# A nanobody against an archaeal ribosomal subunit interface protein

The target is a ribosomal subunit interface protein from Archaea, or possibly one domain of it. The site lies where the starts of two helices meet neighbouring loops and strands.

Target sequence: MAETIKLGGNIELIGFSELDGGSMIILKKIVGSYARKFSDSLKDFENLVLELTGQGNELEINAKLIVGGKETPANAKDKNLFVALDTTLKKLEKEIK

Starting nanobody (VHH): EVQLVESGGGLVKPGGSLRLSCAASGFTFSLGQMAWFRQAPGKEREFVSAIRDKGRTHYADSVKGRFTISRDNAKNSLYLQMNSLRAEDTAVYYCARRGPGYNDFTVESIDYWGQGTLVTVSS

The two are predicted to dock like this:
Amino acid sequence: MAETIKLGGNIELIGFSELDGGSMIILKKIVGSYARKFSDSLKDFENLVLELTGQGNELEINAKLIVGGKETPANAKDKNLFVALDTTLKKLEKEIK
Amino acid sequence: EVQLVESGGGLVKPGGSLRLSCAASGFTFSLGQMAWFRQAPGKEREFVSAIRDKGRTHYADSVKGRFTISRDNAKNSLYLQMNSLRAEDTAVYYCARRGPGYNDFTVESIDYWGQGTLVTVSS
């Protein structure tokens, strides 16, 4: 069962509990920055859910952005977590414009 | 500036032992994902062993049971105890730090390398 980590009241991270501490610090900065942007620009922003899956040389971020009860999904894969994360979050930004 | 400085290399007979040390500076060592790689003459740099920030260890099949990686976060140091050395262990040994966001220890995932220390195993 993948563990859920909550950041503030509107960010959920699923499957990140075994991420090394240095990477987790960077992750929180990136995700926090995007969540603030969504909160500032979207009237009914509710939640950002991110799930990390994959092993070895292929990592996948699966995301859901929830605004006014409406879910917008995005995903990306990469060998580096932060590349997958940035790509996924940029896809979400484009979908809600 | 990140620096990794290896020591402890030398000439040893087969079956002998050596202990390599790596002094680290310029980053929070306790958060570092650390590894040893080696490069024999005419060969590509290859993975030897790794130790994660929380202490989990990994070994190449060729060194399992003979080599032991360890770290001392209070001294900002990484170690490799090498026992039962063989001629094929002859190589330059490199201290390495894995960059953030990677899951595996590969040459591509390493963001900083030491200058290396030579280990020669000769009968």

Numbering runs sequentially along each chain and follows no antibody scheme. All structures and effects on binding come from computation, not experiment.

In the starting complex, the binder relies mostly on its third complementarity-determining loop, CDR3. Its Arg98 and Glu108 form salt bridges with target Asp20 and Lys79, respectively. Its Pro100 rests against target Ile26 and makes a backbone hydrogen bond to target Asn80, while its Gly101 backbone bonds to target Ser23 and the backbone of target Leu81. Binder Tyr102 lies against target Lys79 and Asn80, and binder Asp104 against target Gly56. From CDR1, Gln33 meets target Asp20.

## Gln33→His/Asn103→Leu

In the Gln33→His/Asn103→Leu variant, the predicted bond with the target is weaker than in the starting design, which remains the current lead. Before mutation, binder Gln33 leans on target Asp20, and binder Asn103 grazes target Gln55 and Gly56. The variant cannot be placed reliably. A rigid histidine ring may fit poorly beside the aspartate, but this design does not separate the mutations.

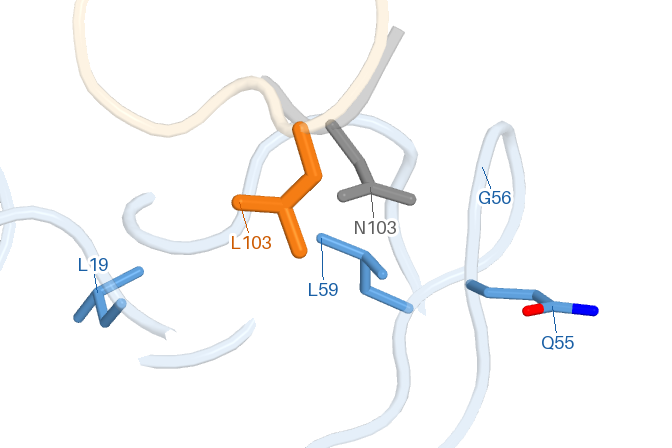
Asn103→Leu near target Leu19, Gln55, Gly56 and Leu59, with the old side chain gray, the new one orange and target residues blue. Here and below, any dashes link polar atoms that lie close in one sampled model; the text follows the consensus of the predictions, so the two can differ.

## Asp53→Lys

The Asp53→Lys variant is predicted to be a much weaker binder than the current lead. Asp53, in CDR2, has only slight contact with target Asp20 and Gly21. A positive charge near that target aspartate looks attractive, yet no dependable pose emerges. Charge pairing alone is apparently a poor guide here.

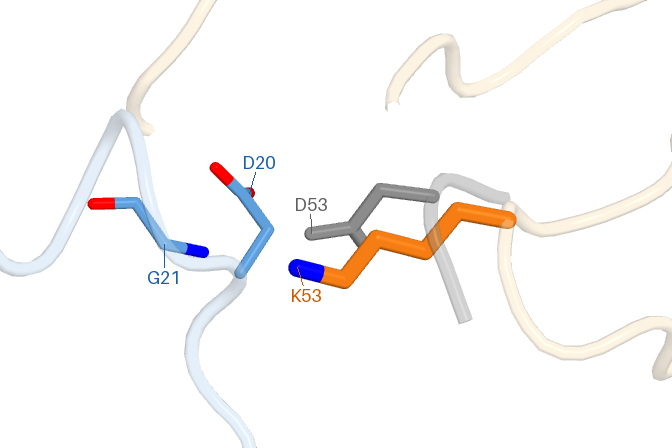
Asp53→Lys beside target Asp20 and Gly21.

## Gly101→Thr/Tyr102→Leu

Should Gly101→Thr/Tyr102→Leu be made, recognition of the target is expected to deteriorate. Threonine adds a branched side chain where the binder backbone bonds to target Ser23 and Leu81, and leucine removes the ring lying against target Lys79 and Asn80. Either could be costly, and the new arrangement is uncertain.

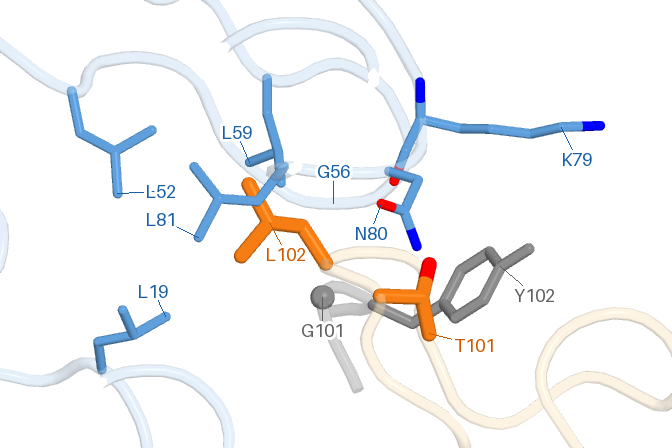
Gly101→Thr/Tyr102→Leu laid onto the earlier design's pose, near target Lys79, Asn80 and Leu81.

## Gly101→Val/Tyr102→Trp

In the Gly101→Val/Tyr102→Trp variant, the modelled bond with the target is far weaker than in the current lead. Keeping binder position 102 aromatic is not enough to give a trustworthy complex. Valine may obstruct the backbone's approach to target Ser23 and Leu81, or tryptophan may be too large for the tyrosine's place.

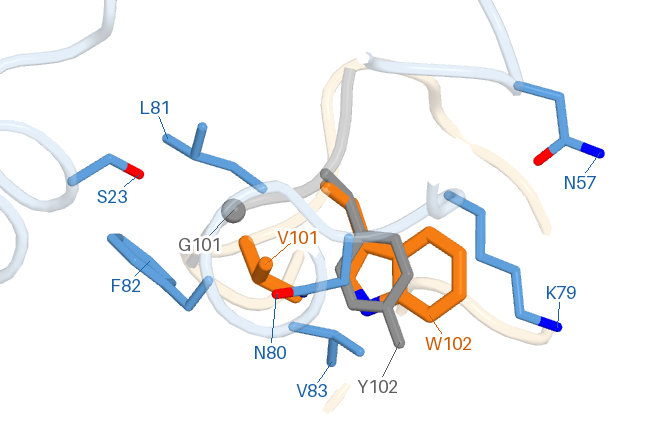
Gly101→Val/Tyr102→Trp superimposed on the earlier design's pose, near target Ser23, Lys79, Asn80, Leu81 and Phe82.

## Asn103→Leu/Asp104→Ser

The Asn103→Leu/Asp104→Ser variant is computed to be a stronger binder than the current lead. Where asparagine only skims target Gln55 and Gly56, binder Leu103 settles against target Leu59, plausibly burying hydrophobic surface. Binder Ser104 touches target Gly56 more lightly than the aspartate does. Both mutations are carried forward. The leucine's presence here also casts suspicion on His33 in the first design.

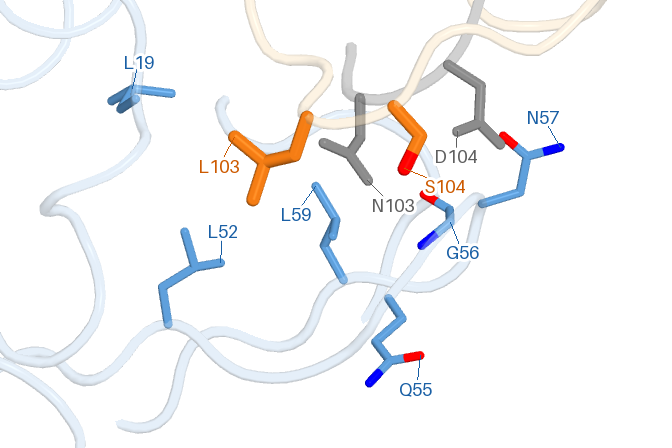
Asn103→Leu/Asp104→Ser among target Leu19, Leu52, Gln55, Gly56, Asn57 and Leu59.

## Gly32→Thr/Arg56→Glu

Should Gly32→Thr/Arg56→Glu be made, recognition is predicted to improve. Neither binder position, in CDR1 and CDR2 respectively, has lasting contact with the target before or after, so contacts do not explain the gain. Both mutations join the current lead.

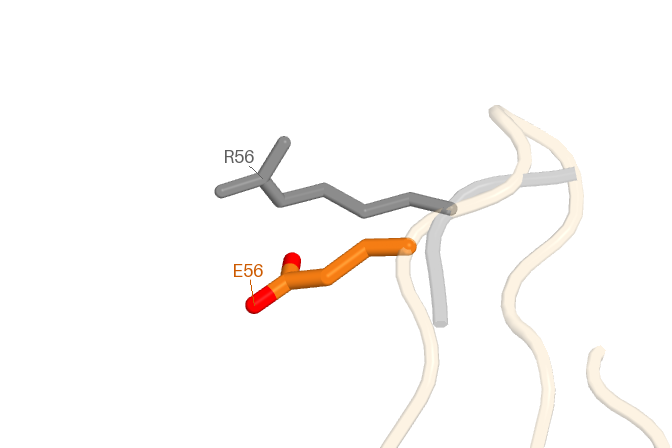
Arg56→Glu, with no target residue close enough to be drawn.

## Ser104→Asp

In the Ser104→Asp variant, the computed bond with the target is weaker than in the current lead. This reversal isolates binder position 104 and shows that serine contributes in its own right. In this comparison either residue sits against target Gly56, so the difference may lie in the cost of partly burying a charge without a partner. Serine stays.

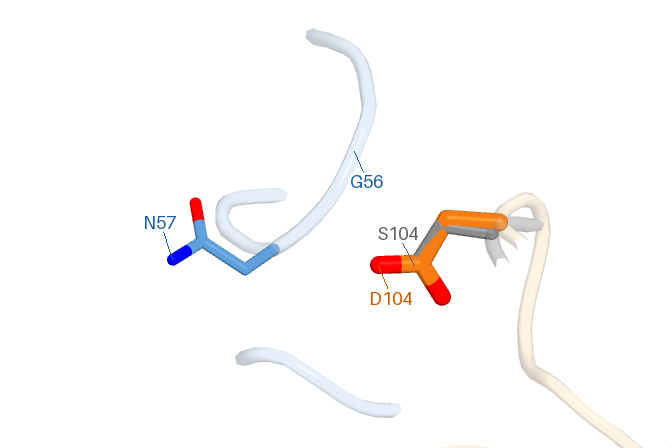
Ser104→Asp beside target Gly56 and Asn57.

## Tyr102→Val

The Tyr102→Val variant is modelled as a far weaker binder than the current lead. The binder's tyrosine spreads over target Lys79 and Asn80, and with valine no convincing pose is found. A short, branched side chain probably cannot replace the ring's reach and flat surface.

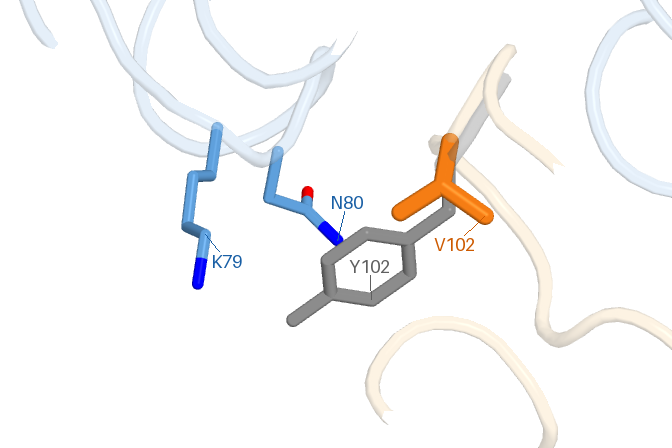
Tyr102→Val beside target Lys79 and Asn80.

## Gln33→Gly

Should Gln33→Gly be made, recognition is expected to improve greatly. Binder Gln33 presses against target Asp20 and hydrogen-bonds to it. Gly33 bonds to the same aspartate through its backbone, and binder Leu31 gains a backbone-to-backbone hydrogen bond with target Gly22. Removing the side chain seems to let CDR1 sit closer to the start of the target helix. This design becomes the current lead.

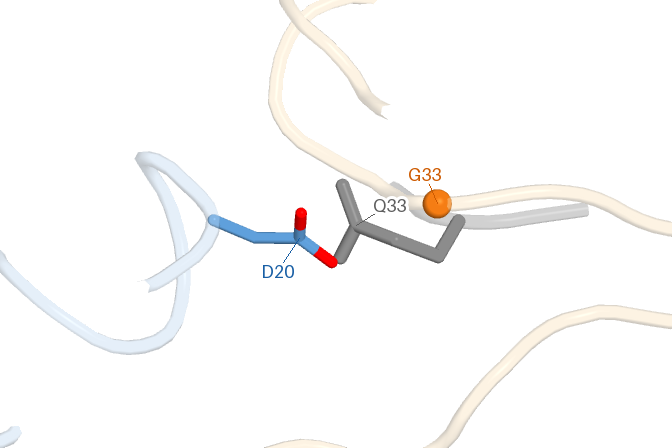
Gln33→Gly beside target Asp20.

## Arg98→Ser/Gly101→Ala

In the Arg98→Ser/Gly101→Ala variant, the predicted bond is much weaker than in the current lead. Binder Ser98 loses the salt bridge to target Asp20. Binder Ala101 keeps the bond to target Leu81 and meets target Phe82, but gives up target Ser23, while binder Pro100 loses its bond to target Asn80.

CDR2 gains contacts: its Arg52 and Asp53 bond to target Asp20, and its Lys54 to the backbone of target Leu19. These apparently fail to offset the CDR3 losses, which cannot be assigned to one mutation.

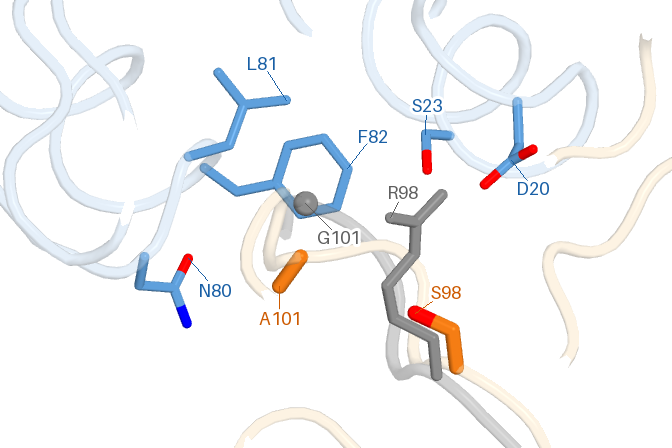
Arg98→Ser/Gly101→Ala with target Asp20, Ser23, Asn80, Leu81 and Phe82.

## Gly101→Ile/Ser104→Asp

The Gly101→Ile/Ser104→Asp variant is expected to be a far weaker binder than the current lead. Its placement is unresolved. Aspartate at binder position 104 is unfavourable alone, and the larger loss here suggests that isoleucine also hinders the approach to target Ser23 and Leu81.

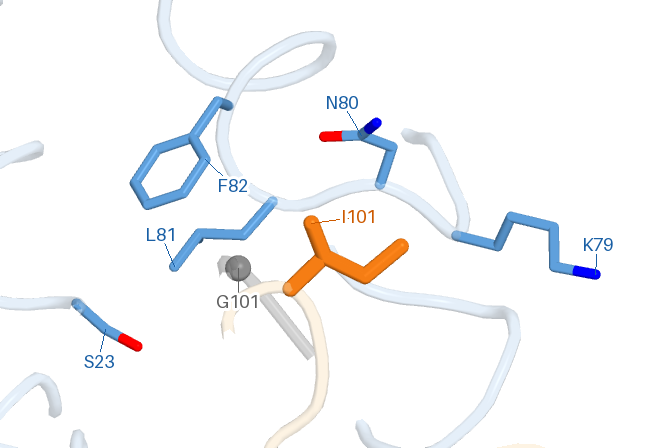
Gly101→Ile with target Ser23, Lys79, Asn80, Leu81 and Phe82.

## Gly101→Pro/Leu103→Phe

Should Gly101→Pro/Leu103→Phe be made, predicted recognition deteriorates sharply. Binder Pro101 keeps the bond to target Leu81 and touches target Asn80 and Phe82, but proline has no amide hydrogen, and the bond to target Ser23 goes. Binder Pro100 shifts its hydrogen bond from target Asn80 to Ser23 and also meets target Phe82. Binder Phe103 retains leucine's contacts with target Leu19 and Leu59 and adds target Glu18. The extra contacts may come at the price of a poorly seated loop, caused by either mutation.

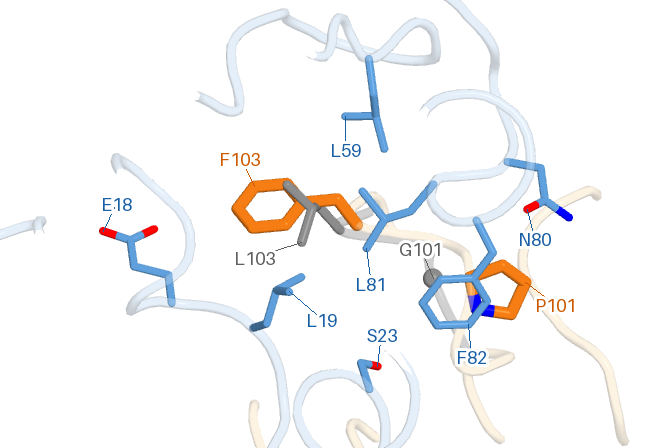
Gly101→Pro/Leu103→Phe with target Glu18, Leu19, Ser23, Leu59, Asn80, Leu81 and Phe82.

## Thr32→Phe/Asp53→Asn

In the Thr32→Phe/Asp53→Asn variant, the modelled bond is far weaker than in the current lead. Binder position 32 only brushes target Asp20 with either residue. Binder Asn53 stays against that aspartate and removes a like-charge pairing, but lacks Asp53's hydrogen bond to the backbone of target Gly21, which bonds to the backbone of binder Leu31 instead. A carboxylate suits the exposed amides at a helix start, and this may outweigh the repulsion, although the phenylalanine could share the blame.

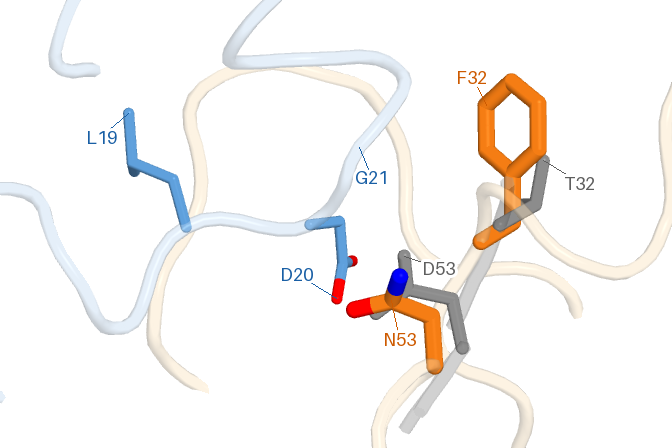
Thr32→Phe/Asp53→Asn near target Leu19, Asp20 and Gly21.

## Glu108→Thr

The Glu108→Thr variant is essentially no different from the current lead in predicted binding. The salt bridge to target Lys79 gives way to simple packing, and binder Ser104 moves into firmer contact with target Gly56. The bridge may be worth little, as is common for ion pairs near solvent, or the packing may compensate. The current lead keeps glutamate.

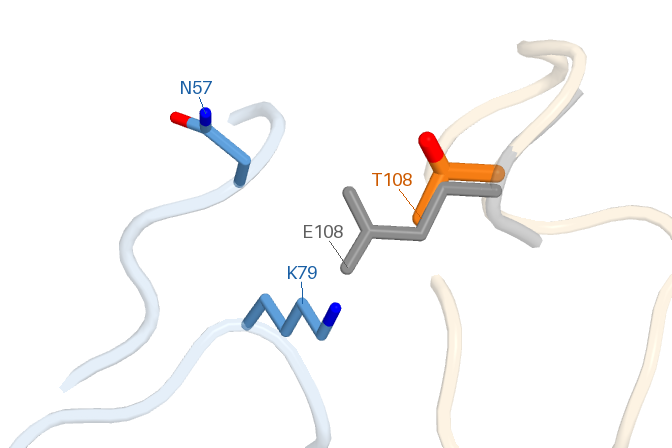
Glu108→Thr near target Asn57 and Lys79.

## Leu31→His/Asp53→Lys

Should Leu31→His/Asp53→Lys be made, recognition is expected to deteriorate severely. In the current lead, binder Leu31 and Asp53 together engage target Asp20, Gly21 and Gly22. The variant has no well-defined pose. Lysine's earlier result could account for this, leaving the histidine's effect unknown.

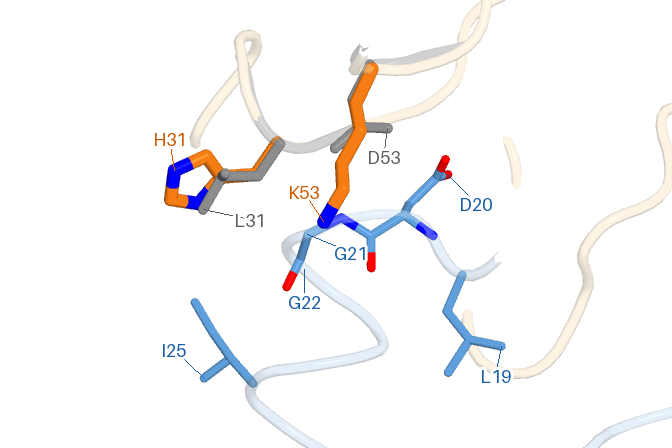
Leu31→His/Asp53→Lys laid onto the earlier design's pose, near target Leu19, Asp20, Gly21, Gly22 and Ile25.

## Tyr102→Asp

In the Tyr102→Asp variant, the computed bond is much weaker than in the current lead. Aspartate might in principle pair with target Lys79, but it scarcely reaches that residue or target Asn80, which tyrosine covers. As with valine, the likely cost is lost packing surface.

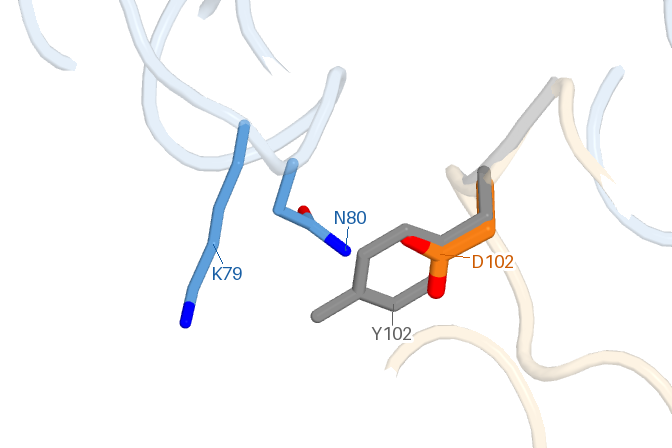
Tyr102→Asp beside target Lys79 and Asn80.

## Gly33→Tyr/Arg52→Lys

The Gly33→Tyr/Arg52→Lys variant is predicted to be a far weaker binder than the current lead. Binder Tyr33 leans on target Asp20 without glycine's backbone bond, and hydrogen-bonds to the backbone of target Glu18, as binder Arg52 does in the current lead. Binder Lys52 forms a salt bridge with that glutamate, and binder Leu103 reaches target Leu52.

However, binder Arg98 loses its bridge to target Asp20, and binder Pro100 leaves target Ile26. Bulk at position 33 plausibly displaces CDR3, though the lysine's share is not isolated.

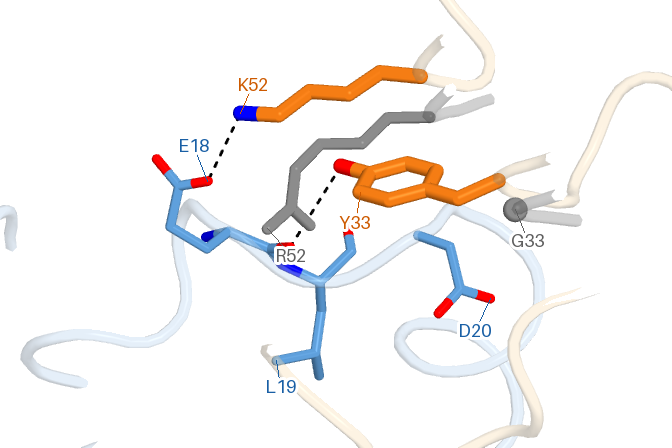
Gly33→Tyr/Arg52→Lys near target Glu18, Leu19 and Asp20.

## Val107→Glu/Ile110→Met

Should Val107→Glu/Ile110→Met be made, modelled recognition continues about unaltered. Neither CDR3 position engages the target consistently, with old or new side chains, which probably explains the tolerance. The mutations are not retained.

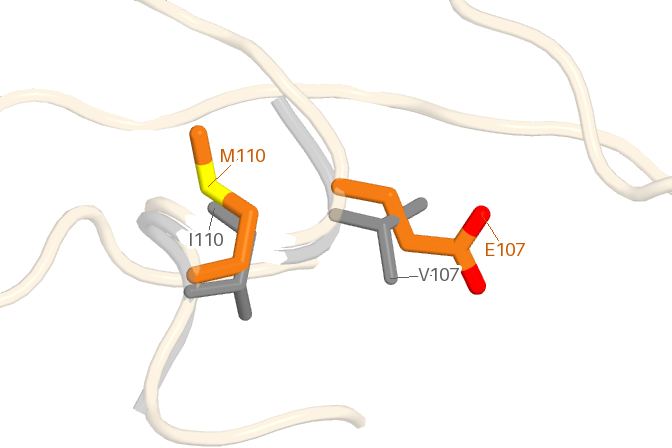
Val107→Glu/Ile110→Met, with no target residue near enough to be drawn.

## Leu31→Asp/Thr32→Phe

In the Leu31→Asp/Thr32→Phe variant, the predicted bond is weaker than in the current lead. Binder Asp31 preserves the contact with target Gly21 and the backbone bond to target Gly22. Binder Phe32, like threonine, hardly meets target Asp20, and binder Lys54 gains a bond to the backbone of target Leu19. These contacts leave the loss unexplained, although added negative charge near target Asp20 is one possible cause.

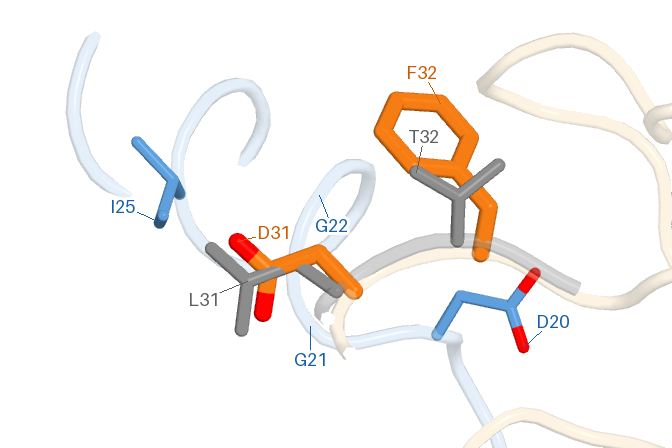
Leu31→Asp/Thr32→Phe near target Asp20, Gly21, Gly22 and Ile25.

## What the predictions favor

The best design of the series carries Gly32→Thr/Gln33→Gly/Arg56→Glu/Asn103→Leu/Asp104→Ser. It is predicted to bind far better than the start, with a confidently modelled interface.

Final sequence: EVQLVESGGGLVKPGGSLRLSCAASGFTFSLTGMAWFRQAPGKEREFVSAIRDKGETHYADSVKGRFTISRDNAKNSLYLQMNSLRAEDTAVYYCARRGPGYLSFTVESIDYWGQGTLVTVSS

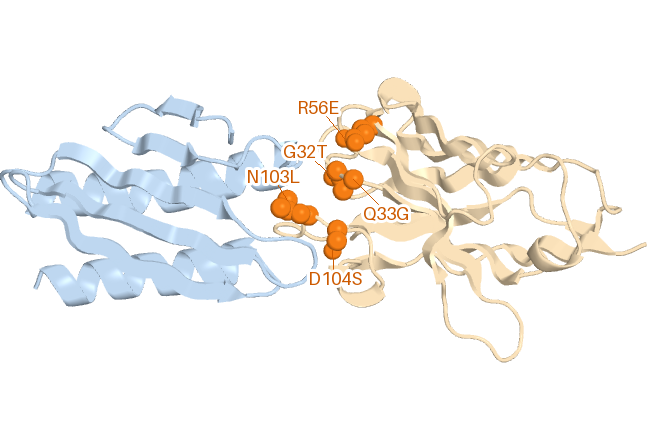
The whole final complex, with the target pale blue, the binder pale orange and side chains that differ from the start as orange spheres.

The predictions favor a binder that brings its backbone close to the target. Glycine suits binder position 33, against target Asp20, and position 101, against target Ser23 and Leu81. Every replacement of Gly101 fares worse, though each comes with a second mutation.

Around these glycines, they favor tyrosine's broad ring at binder position 102, over target Lys79 and Asn80, hydrophobic leucine at 103, against target Leu19 and Leu59, and neutral serine rather than aspartate at 104. The best design also keeps its Leu31, Arg52, Asp53, Arg98 and Pro100 along the target stretch from Glu18 to Ile26. Binder Thr32 and Glu56 help as a pair for no evident structural reason, while positions 107, 108 and 110 tolerate the changes tried.

The predictions argue against bulk at binder positions 33 and 101, short side chains at 102, and replacing Asp53 merely because it lies near a like charge. New contacts elsewhere do not appear to repay the loss of the hydrogen bonds and salt bridge around target Asp20, Gly21 and Ser23.